Nanobody variants against a ubiquitin-like domain-containing protein from Helotiales

A glutamate on one strand of the target, a ubiquitin-like domain-containing protein from Helotiales, stood out at this site, ringed by hydroxyl groups and an arginine from the starting nanobody. Every structure and binding outcome below was computed, and none was measured.

Target sequence: MRSPNPDPQTPTPAPRENKPEFGTGNGADTGKPKTVSITVVDQRGDEITFKIKRAKPMLKIMEAFCQHKEIGDISNVRFLYDGIRIDKEHTADSLEMDIEARIDAFLEQQGGGH

Starting nanobody: EVQLLESGGGEVQPGGSLRLSCAASGFTYPVIISSWYRQAPGKQREWVSTIDSGGSNYYAESVKGRFTISRDNAKNTLYLQMSSLRAEDTAVYYCAKGEGPDDDDYTFIRRYWGQGTLVTVKP

The predicted pose of the binder on its target:
Amino acid sequence: MRSPNPDPQTPTPAPRENKPEFGTGNGADTGKPKTVSITVVDQRGDEITFKIKRAKPMLKIMEAFCQHKEIGDISNVRFLYDGIRIDKEHTADSLEMDIEARIDAFLEQQGGGH
Amino acid sequence: EVQLLESGGGEVQPGGSLRLSCAASGFTYPVIISSWYRQAPGKQREWVSTIDSGGSNYYAESVKGRFTISRDNAKNTLYLQMSSLRAEDTAVYYCAKGEGPDDDDYTFIRRYWGQGTLVTVKP
Repeated sequence: MRSPNPDPQTPTPAPRENKPEFGTGNGADTGKPKTVSITVVDQRGDEITFKIKRAKPMLKIMEAFCQHKEIGDISNVRFLYDGIRIDKEHTADSLEMDIEARIDAFLEQQGGGH
Repeated sequence: EVQLLESGGGEVQPGGSLRLSCAASGFTYPVIISSWYRQAPGKQREWVSTIDSGGSNYYAESVKGRFTISRDNAKNTLYLQMSSLRAEDTAVYYCAKGEGPDDDDYTFIRRYWGQGTLVTVKP
């Protein structure tokens, strides 16, 4: 006989109270986080992690990565999310990222150049 | 100086349960994100679950409804309760914690990783 083994806390209503939202709570904000943790991984496997608001352009991530790696020309790096090239105007929202995302960075000058 | 020590892995039959723990020490700045990742042989490391500084929980679609992330701030310990385990859940599970300011539109996160704990779900 299966006992009704409760979870450690008394059953509480799931936090699914998506109230009808007006203005700031438009349907796009149905409990998704306002920020995303994005890890950019280069060809060597080095990782840099950023936190960014979902509506901010990916240009910020691309610029920050290049600054950290001392790459002077952002056009020398191709950034991919799920195999799709990221454009500077994309956002975590437009790319449908969850709270954690991985971006792969490839230097265009591989093969002996910059 | 920062240490993340995972435990609780092991062998389990399909449909079984395991509870993973991650004991943390040595952080000097606020931890704003705590996560579990996993890596199966021959695959890239993949995200499993996250708990943010406000206590909200997030799950990858593949584990939603089967895994529960939680934390005990007094013990500085992160947990992953895994239920209804399947062969495809076999992987090394990693704890990851990120520190950084929680008040900017954008910031770098210093991320730290544990060494992993192996979960094997026998076929």

That glutamate, target Glu100, met the binder's Ser35, Tyr37, Thr50 and Arg111. Nearby, CDR3 paired with the target strand running from Thr49 to Lys53. Each trial mutated the binder and was compared with the reference, meaning the best design up to that point.

1. P101L replaced a CDR3 proline that had no lasting contact with the target. Predicted binding dropped, and the starting design remained the reference. The variant could not be placed reliably, so contacts offered no explanation. Proline restricts the backbone, and it may have helped hold the loop in shape.

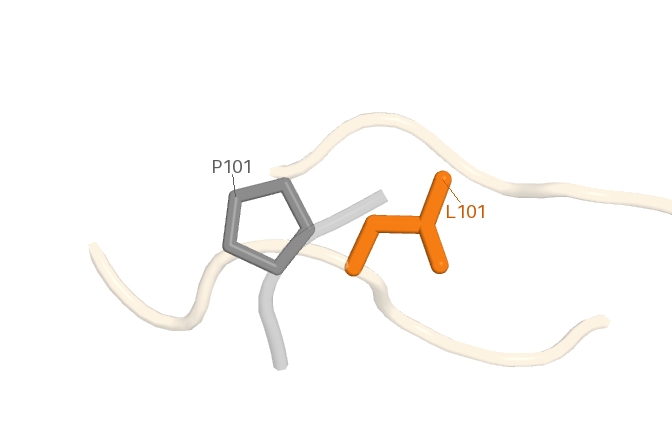
P101L is shown with the old side chain in gray and the new one in orange; target residues, blue in the close-ups, are too distant to appear here. Here and below, any dashes link polar atoms that lie close in one sampled model; only those that persist from model to model count as bonds in the text.

2. S35D/T50V changed Ser35 in CDR1 and Thr50 in CDR2, both hydrogen-bonded to target Glu100, with the threonine also resting against target Ile99. The way I read the prediction, this was a large loss for binding, and the pair was dropped. No dependable binding geometry emerged. Aspartate would put a negative charge beside the glutamate, and valine would remove a hydroxyl partner, so either could have been responsible.

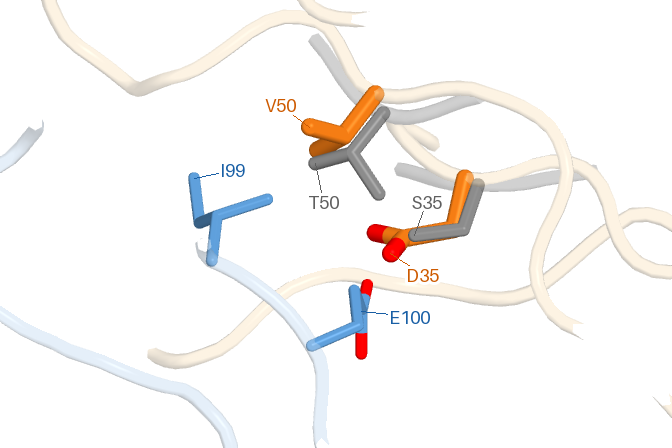
S35D/T50V is overlaid on the earlier design's pose beside target Ile99 and Glu100.

3. S35V/T107P altered the same Glu100-bonded serine along with Thr107 in CDR3, which lay against target Lys51 and paired with its backbone. For this variant, the predicted affinity declined sharply, and the reference stood. The model found no convincing placement. Valine cannot replace the serine's hydrogen bond, and proline lacks the backbone NH used in strand pairing. Both were plausible causes, and the trial did not separate them.

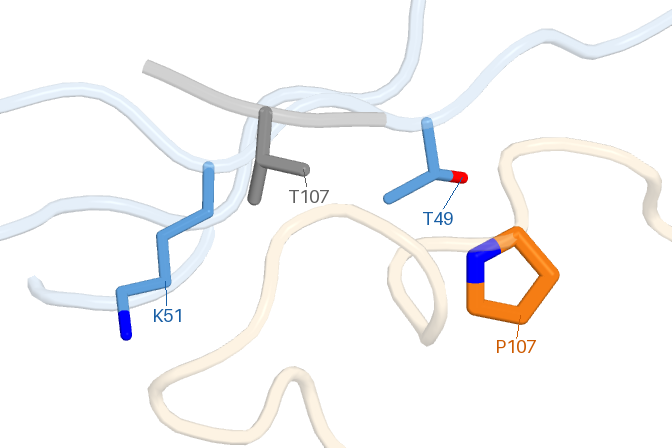
T107P is overlaid on the earlier design's pose with target Thr49 and Lys51.

4. Y58F removed the hydroxyl from a CDR2 tyrosine that leaned on target Pro33 and Ile99. The variant's modelled engagement remained about steady, and the mutation was not kept. The binder shifted, but Phe58 covered the same residues, suggesting that the ring did the useful work on this nonpolar patch.

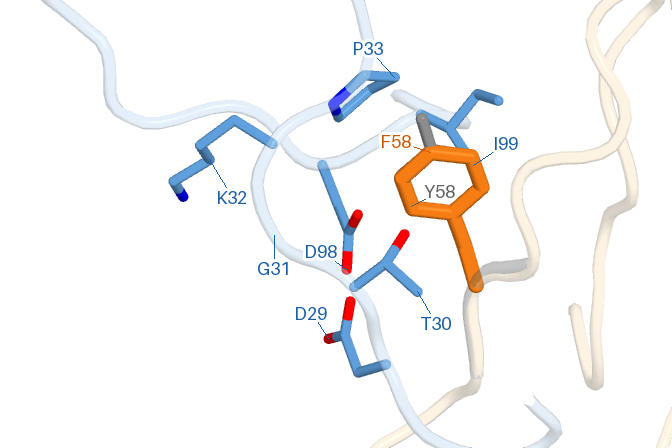
Y58F is shown near target Gly31, Pro33 and Ile99, with the old binder superimposed on the new pose.

5. Y29K/D105Q changed Tyr29 in CDR1, which had no regular target partner, and Asp105 in CDR3, which formed salt bridges with target Lys53 and Lys56 and a backbone hydrogen bond with the former. Predicted binding rose, and this became the reference. Lys29 found no steady partner either, and Gln105 only grazed target Lys51 and Lys53. As the pose moved, binder Ile32, Pro101 and Asp103 engaged target Lys51, while the salt bridges from binder Arg45 to target Glu47 and from binder Asp102 to target Lys51 disappeared. The rearrangement may have outweighed those losses, but neither mutation could be credited alone.

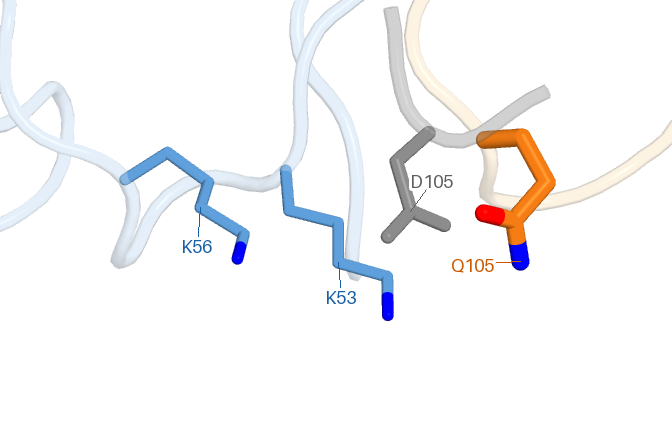
D105Q is shown with target Lys53 and Lys56.

6. Y58F/I109L combined the ring change over target Pro33 and Ile99 with a mutation of Ile109 in CDR3, which paired with the backbone of target Thr49 and lay across that residue, Phe50 and Lys51. I read the computed result as a heavy loss for binding, and neither mutation was retained. There was no trustworthy pose to inspect. Since Y58F had been neutral in the starting design, I109L was the likelier cause, perhaps because a beta-branched side chain suits strand pairing better than leucine does.

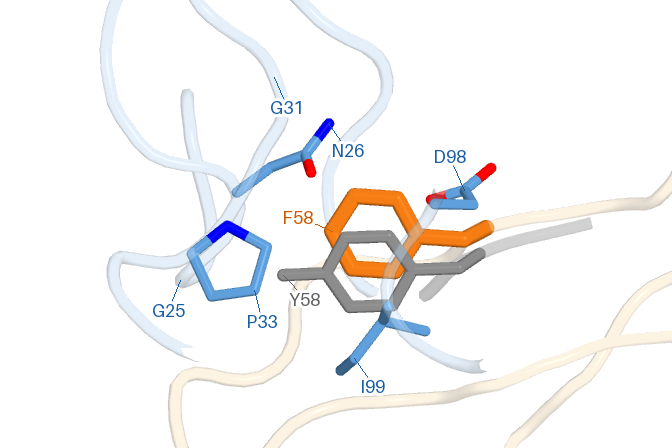
Y58F is overlaid on the earlier design's pose near target Pro33, Asp98 and Ile99.

7. F108E put an acid in place of a CDR3 phenylalanine that sat against target Ile48 and Phe50. The predicted affinity improved, making this variant the reference. Glu108 still touched target Phe50, and it also contacted and hydrogen-bonded to His68 on the target helix. In the shifted pose, binder Arg45 regained target Glu47 and binder Gln105 paired with the backbone of target Lys53, although some contacts with target Lys51 were lost. Glutamate probably suited this spot because its methylenes could cover the phenylalanine while its carboxylate reached the histidine.

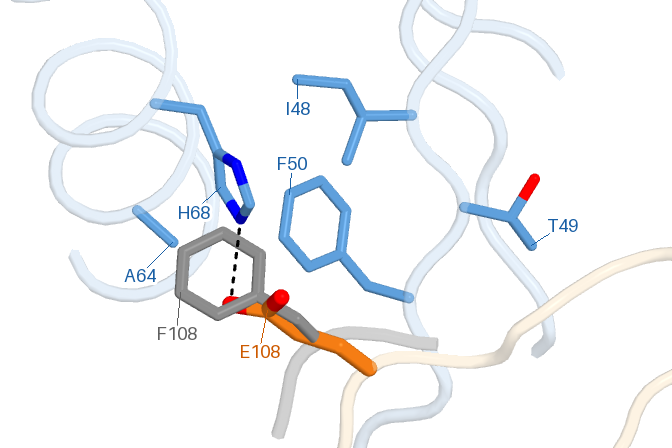
F108E is shown with target Ile48, Phe50 and His68.

8. S56R/Y58W enlarged two CDR2 residues: Ser56, which had no persistent contact, and Tyr58, which covered target Pro33 and Ile99. Modelled engagement intensified, and both mutations entered the reference. Arg56 lay against target Thr30, while Trp58 kept the old packing, reached target Asp29 and hydrogen-bonded to the backbone of target Gly31. The binder also moved so that its Asn57 formed hydrogen bonds with target Thr30. Broader contact with this target loop probably helped, though the share of each mutation was unclear.

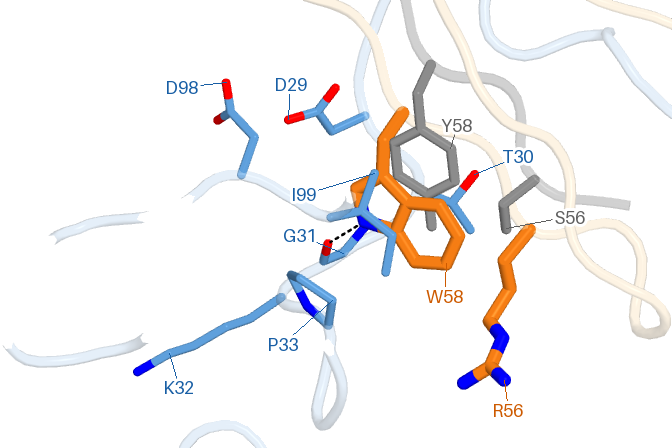
S56R/Y58W is shown with target Asp29, Thr30, Gly31, Pro33 and Ile99.

9. I51L changed a CDR2 isoleucine with no stable target contact. Predicted binding stayed about level, so the reference kept isoleucine. Leu51 just brushed target Gly23, which binder Ser70 now touched as well. Such peripheral contact with a glycine presumably buried too little surface to matter.

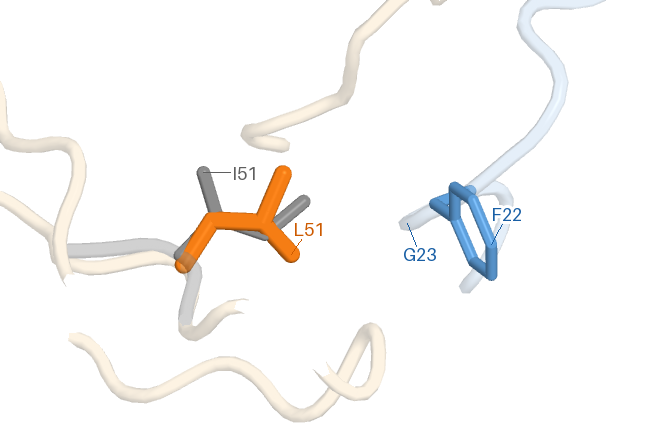
I51L is shown with target Phe22 and Gly23.

10. Y106T shrank a CDR3 tyrosine that rested on target Phe50, Ile52 and Lys60. To my eye, the prediction made this a non-event for binding, and it was not carried forward. Of those partners, Thr106 kept only Ile52. Binder Asp103 took over the salt bridge to target Lys51 from Asp102, and binder Asp104 met target Lys53 as Gln105 lost its backbone bond there. The large ring seemed dispensable, possibly because the neighboring residues compensated.

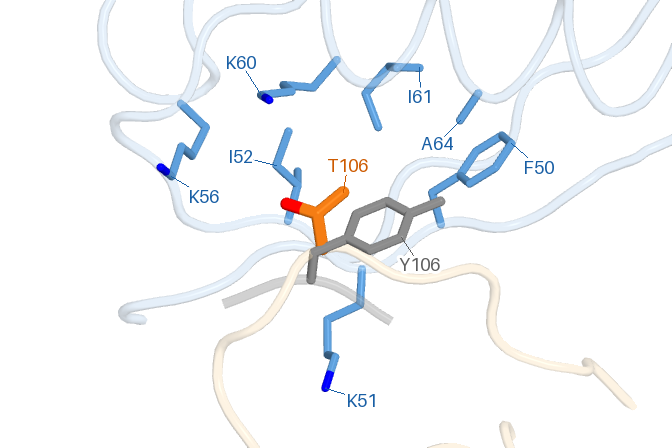
Y106T is shown with target Phe50, Ile52 and Lys60.

11. T50M/R111K changed Thr50, which touched target Ile99 and hydrogen-bonded to Glu100, and Arg111 in CDR3, which formed a salt bridge with that glutamate and a hydrogen bond with target Ser37. The computed affinity declined steeply, and the reference was unchanged. In the altered pose, Met50 touched only target Ile99, and Lys111 turned to target Thr39 and Thr49. Binder Ser35 also let go of the glutamate, and binder Trp47 lost target Asp98. Stripping target Glu100 of polar partners was the likely cause, though the blame could not be divided between the mutations.

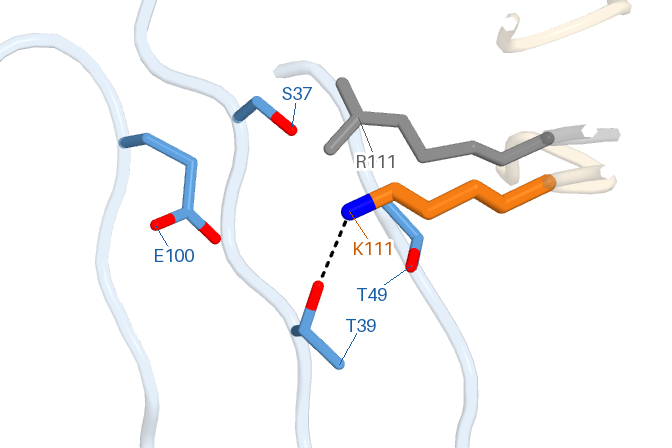
R111K is shown with target Ser37, Thr39, Thr49 and Glu100.

12. Y59R/E108H replaced Tyr59 in CDR2, which contacted target Gly27, Ala28 and Asp29, and Glu108, the partner of target Phe50 and His68. Predicted engagement faded markedly, and the pair was discarded. Arg59 held no steady contact, and His108 merely skimmed its target neighbors without the hydrogen bond to His68. As the binder shifted, its Arg56 and Asn57 lost contacts with target Thr30. Both regions loosened, so either mutation may have contributed.

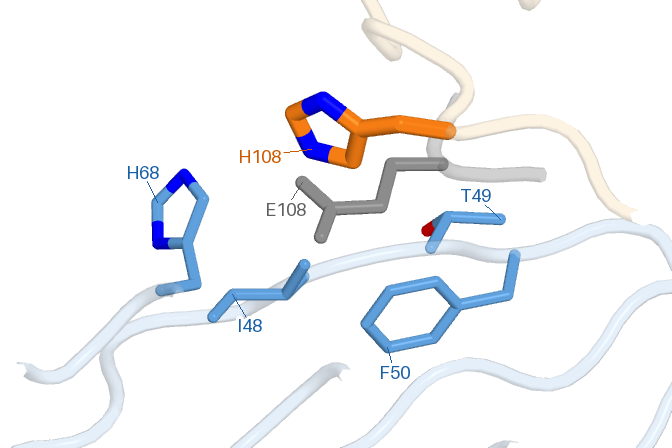
E108H is shown near target Ile48, Phe50 and His68, with the old binder superimposed on the new pose.

13. Y106L put an aliphatic side chain where the tyrosine met target Phe50, Ile52 and Lys60. Predicted binding rose, and the variant became the reference. Leu106 kept target Phe50 and Ile52, and the pose adjusted so that binder Ile32, Pro101 and Asp103 engaged target Lys51. Binder Asn57 and Gln105 each lost a hydrogen bond, and Asp102 its salt bridge. Leucine may have fitted this hydrophobic patch more easily than tyrosine while still reaching the phenylalanine that threonine had missed.

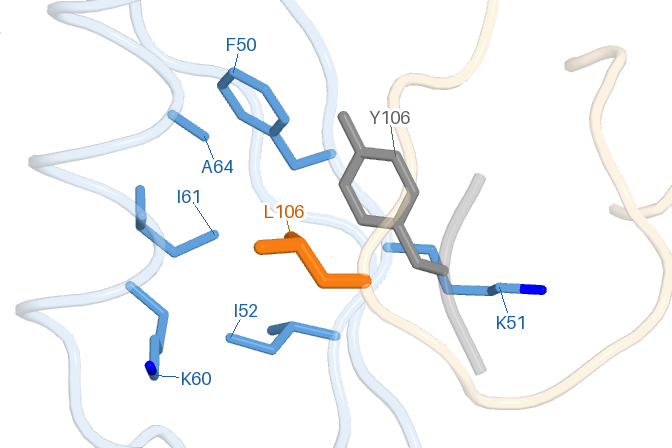
Y106L is shown with target Phe50, Ile52, Lys60 and Ala64.

14. R56K exchanged a CDR2 arginine that by now only brushed target Thr30. As I saw it, this was a non-event for predicted binding, and arginine stayed. After a shift in pose, binder Lys56 made glancing contact with target Lys32. Neither side chain appeared to contribute much directly.

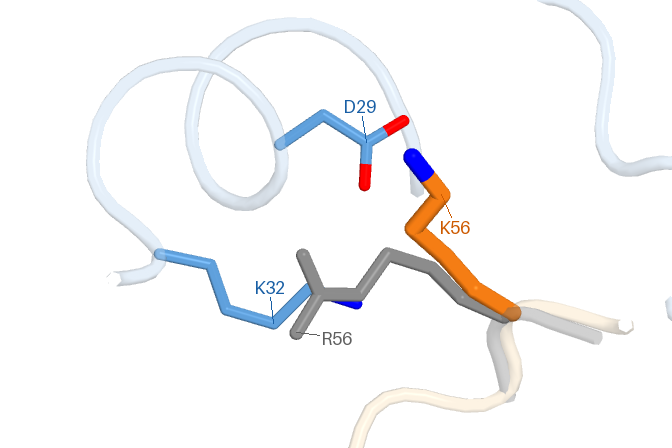
R56K is shown near target Asp29 and Lys32, with the old binder superimposed on the new pose.

15. W58Y restored tyrosine where tryptophan covered target Pro33 and Ile99 and bonded to the backbone of target Gly31. The expected affinity held roughly steady, and the reference kept tryptophan. In a shifted pose, Tyr58 preserved the packing without the hydrogen bond. That suggested an aromatic ring was enough, and it cautioned against crediting tryptophan alone for trial 8.

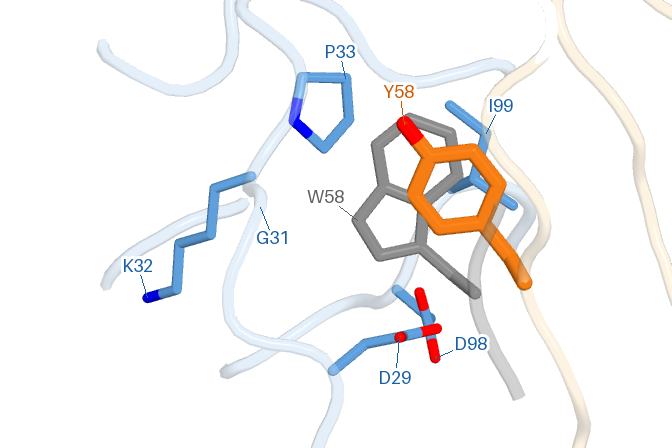
W58Y is shown with target Gly31, Pro33 and Ile99.

16. Y59F took the hydroxyl off Tyr59, which in this reference only grazed target Thr24. Modelled engagement remained much the same, and the mutation was not adopted. The binder moved, with Phe59 lying against target Gly27 and Ala28 and bonding through its backbone to target Asp29. Tyrosine had made those contacts earlier, so they probably reflected the pose more than the substitution.

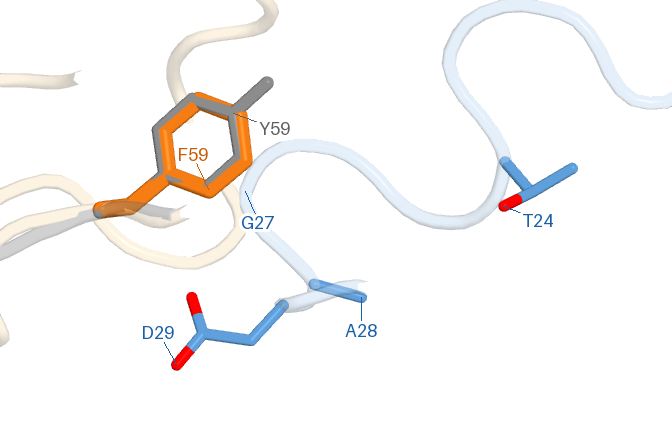
Y59F is shown with target Thr24, Gly27, Ala28 and Asp29.

17. N57T replaced a CDR2 asparagine in faint contact with target Thr30. Predicted binding stayed about level, and the reference was retained. In the shifted pose, Thr57 hydrogen-bonded to target Thr30 through its backbone. Asparagine had done so before, which may explain why the new side chain brought no advantage.

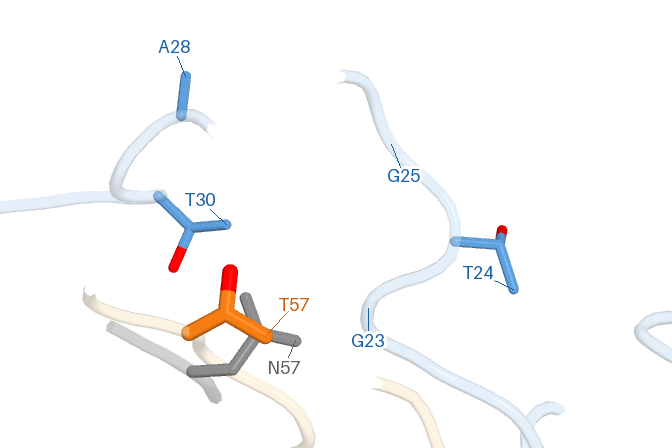
N57T is shown with target Thr24, Ala28 and Thr30.

The best design overall came from trial 13. It carried Y29K/S56R/Y58W/D105Q/Y106L/F108E, ranked far above the start in predicted binding, and had a confidently modelled interface.

Final nanobody: EVQLLESGGGEVQPGGSLRLSCAASGFTKPVIISSWYRQAPGKQREWVSTIDSGGRNWYAESVKGRFTISRDNAKNTLYLQMSSLRAEDTAVYYCAKGEGPDDDQLTEIRRYWGQGTLVTVKP

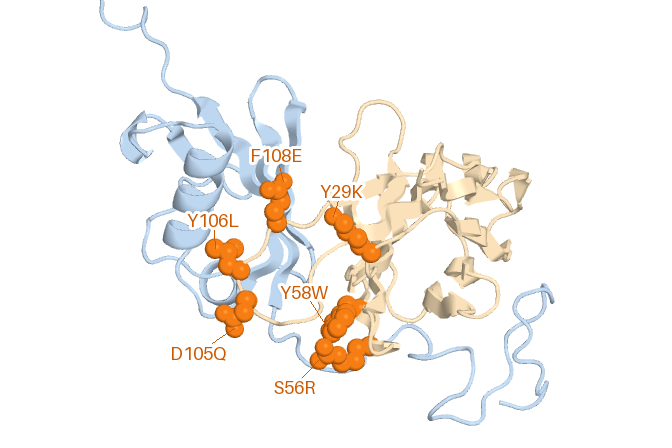
The whole final complex is shown with the target in pale blue, the binder in pale orange and the side chains that differ from the start as orange spheres.

The predictions favored a binder that surrounded target Glu100 with hydroxyls from Ser35, Tyr37 and Thr50 and a positive charge from Arg111. They also favored an extended CDR3, with beta-branched Thr107 and Ile109 pairing with target Lys51 and Thr49. The clearest single gains came from leucine at binder position 106, against target Phe50 and Ile52, and glutamate at 108, within reach of target His68. Binder Asp103 and Asp104 complemented target Lys51 and Lys53, while binder Trp47 and an aromatic residue at 58 covered target Ile99, with the choice of ring at 58 mattering little.

Conservative changes at binder positions 51, 56, 57 and 59 made little predicted difference. The changes to avoid were leucine in place of binder Pro101 and, judging from paired mutations, those that removed partners of target Glu100, put an acid beside it, disturbed the CDR3 strand or gave up the hydrogen bond to target His68.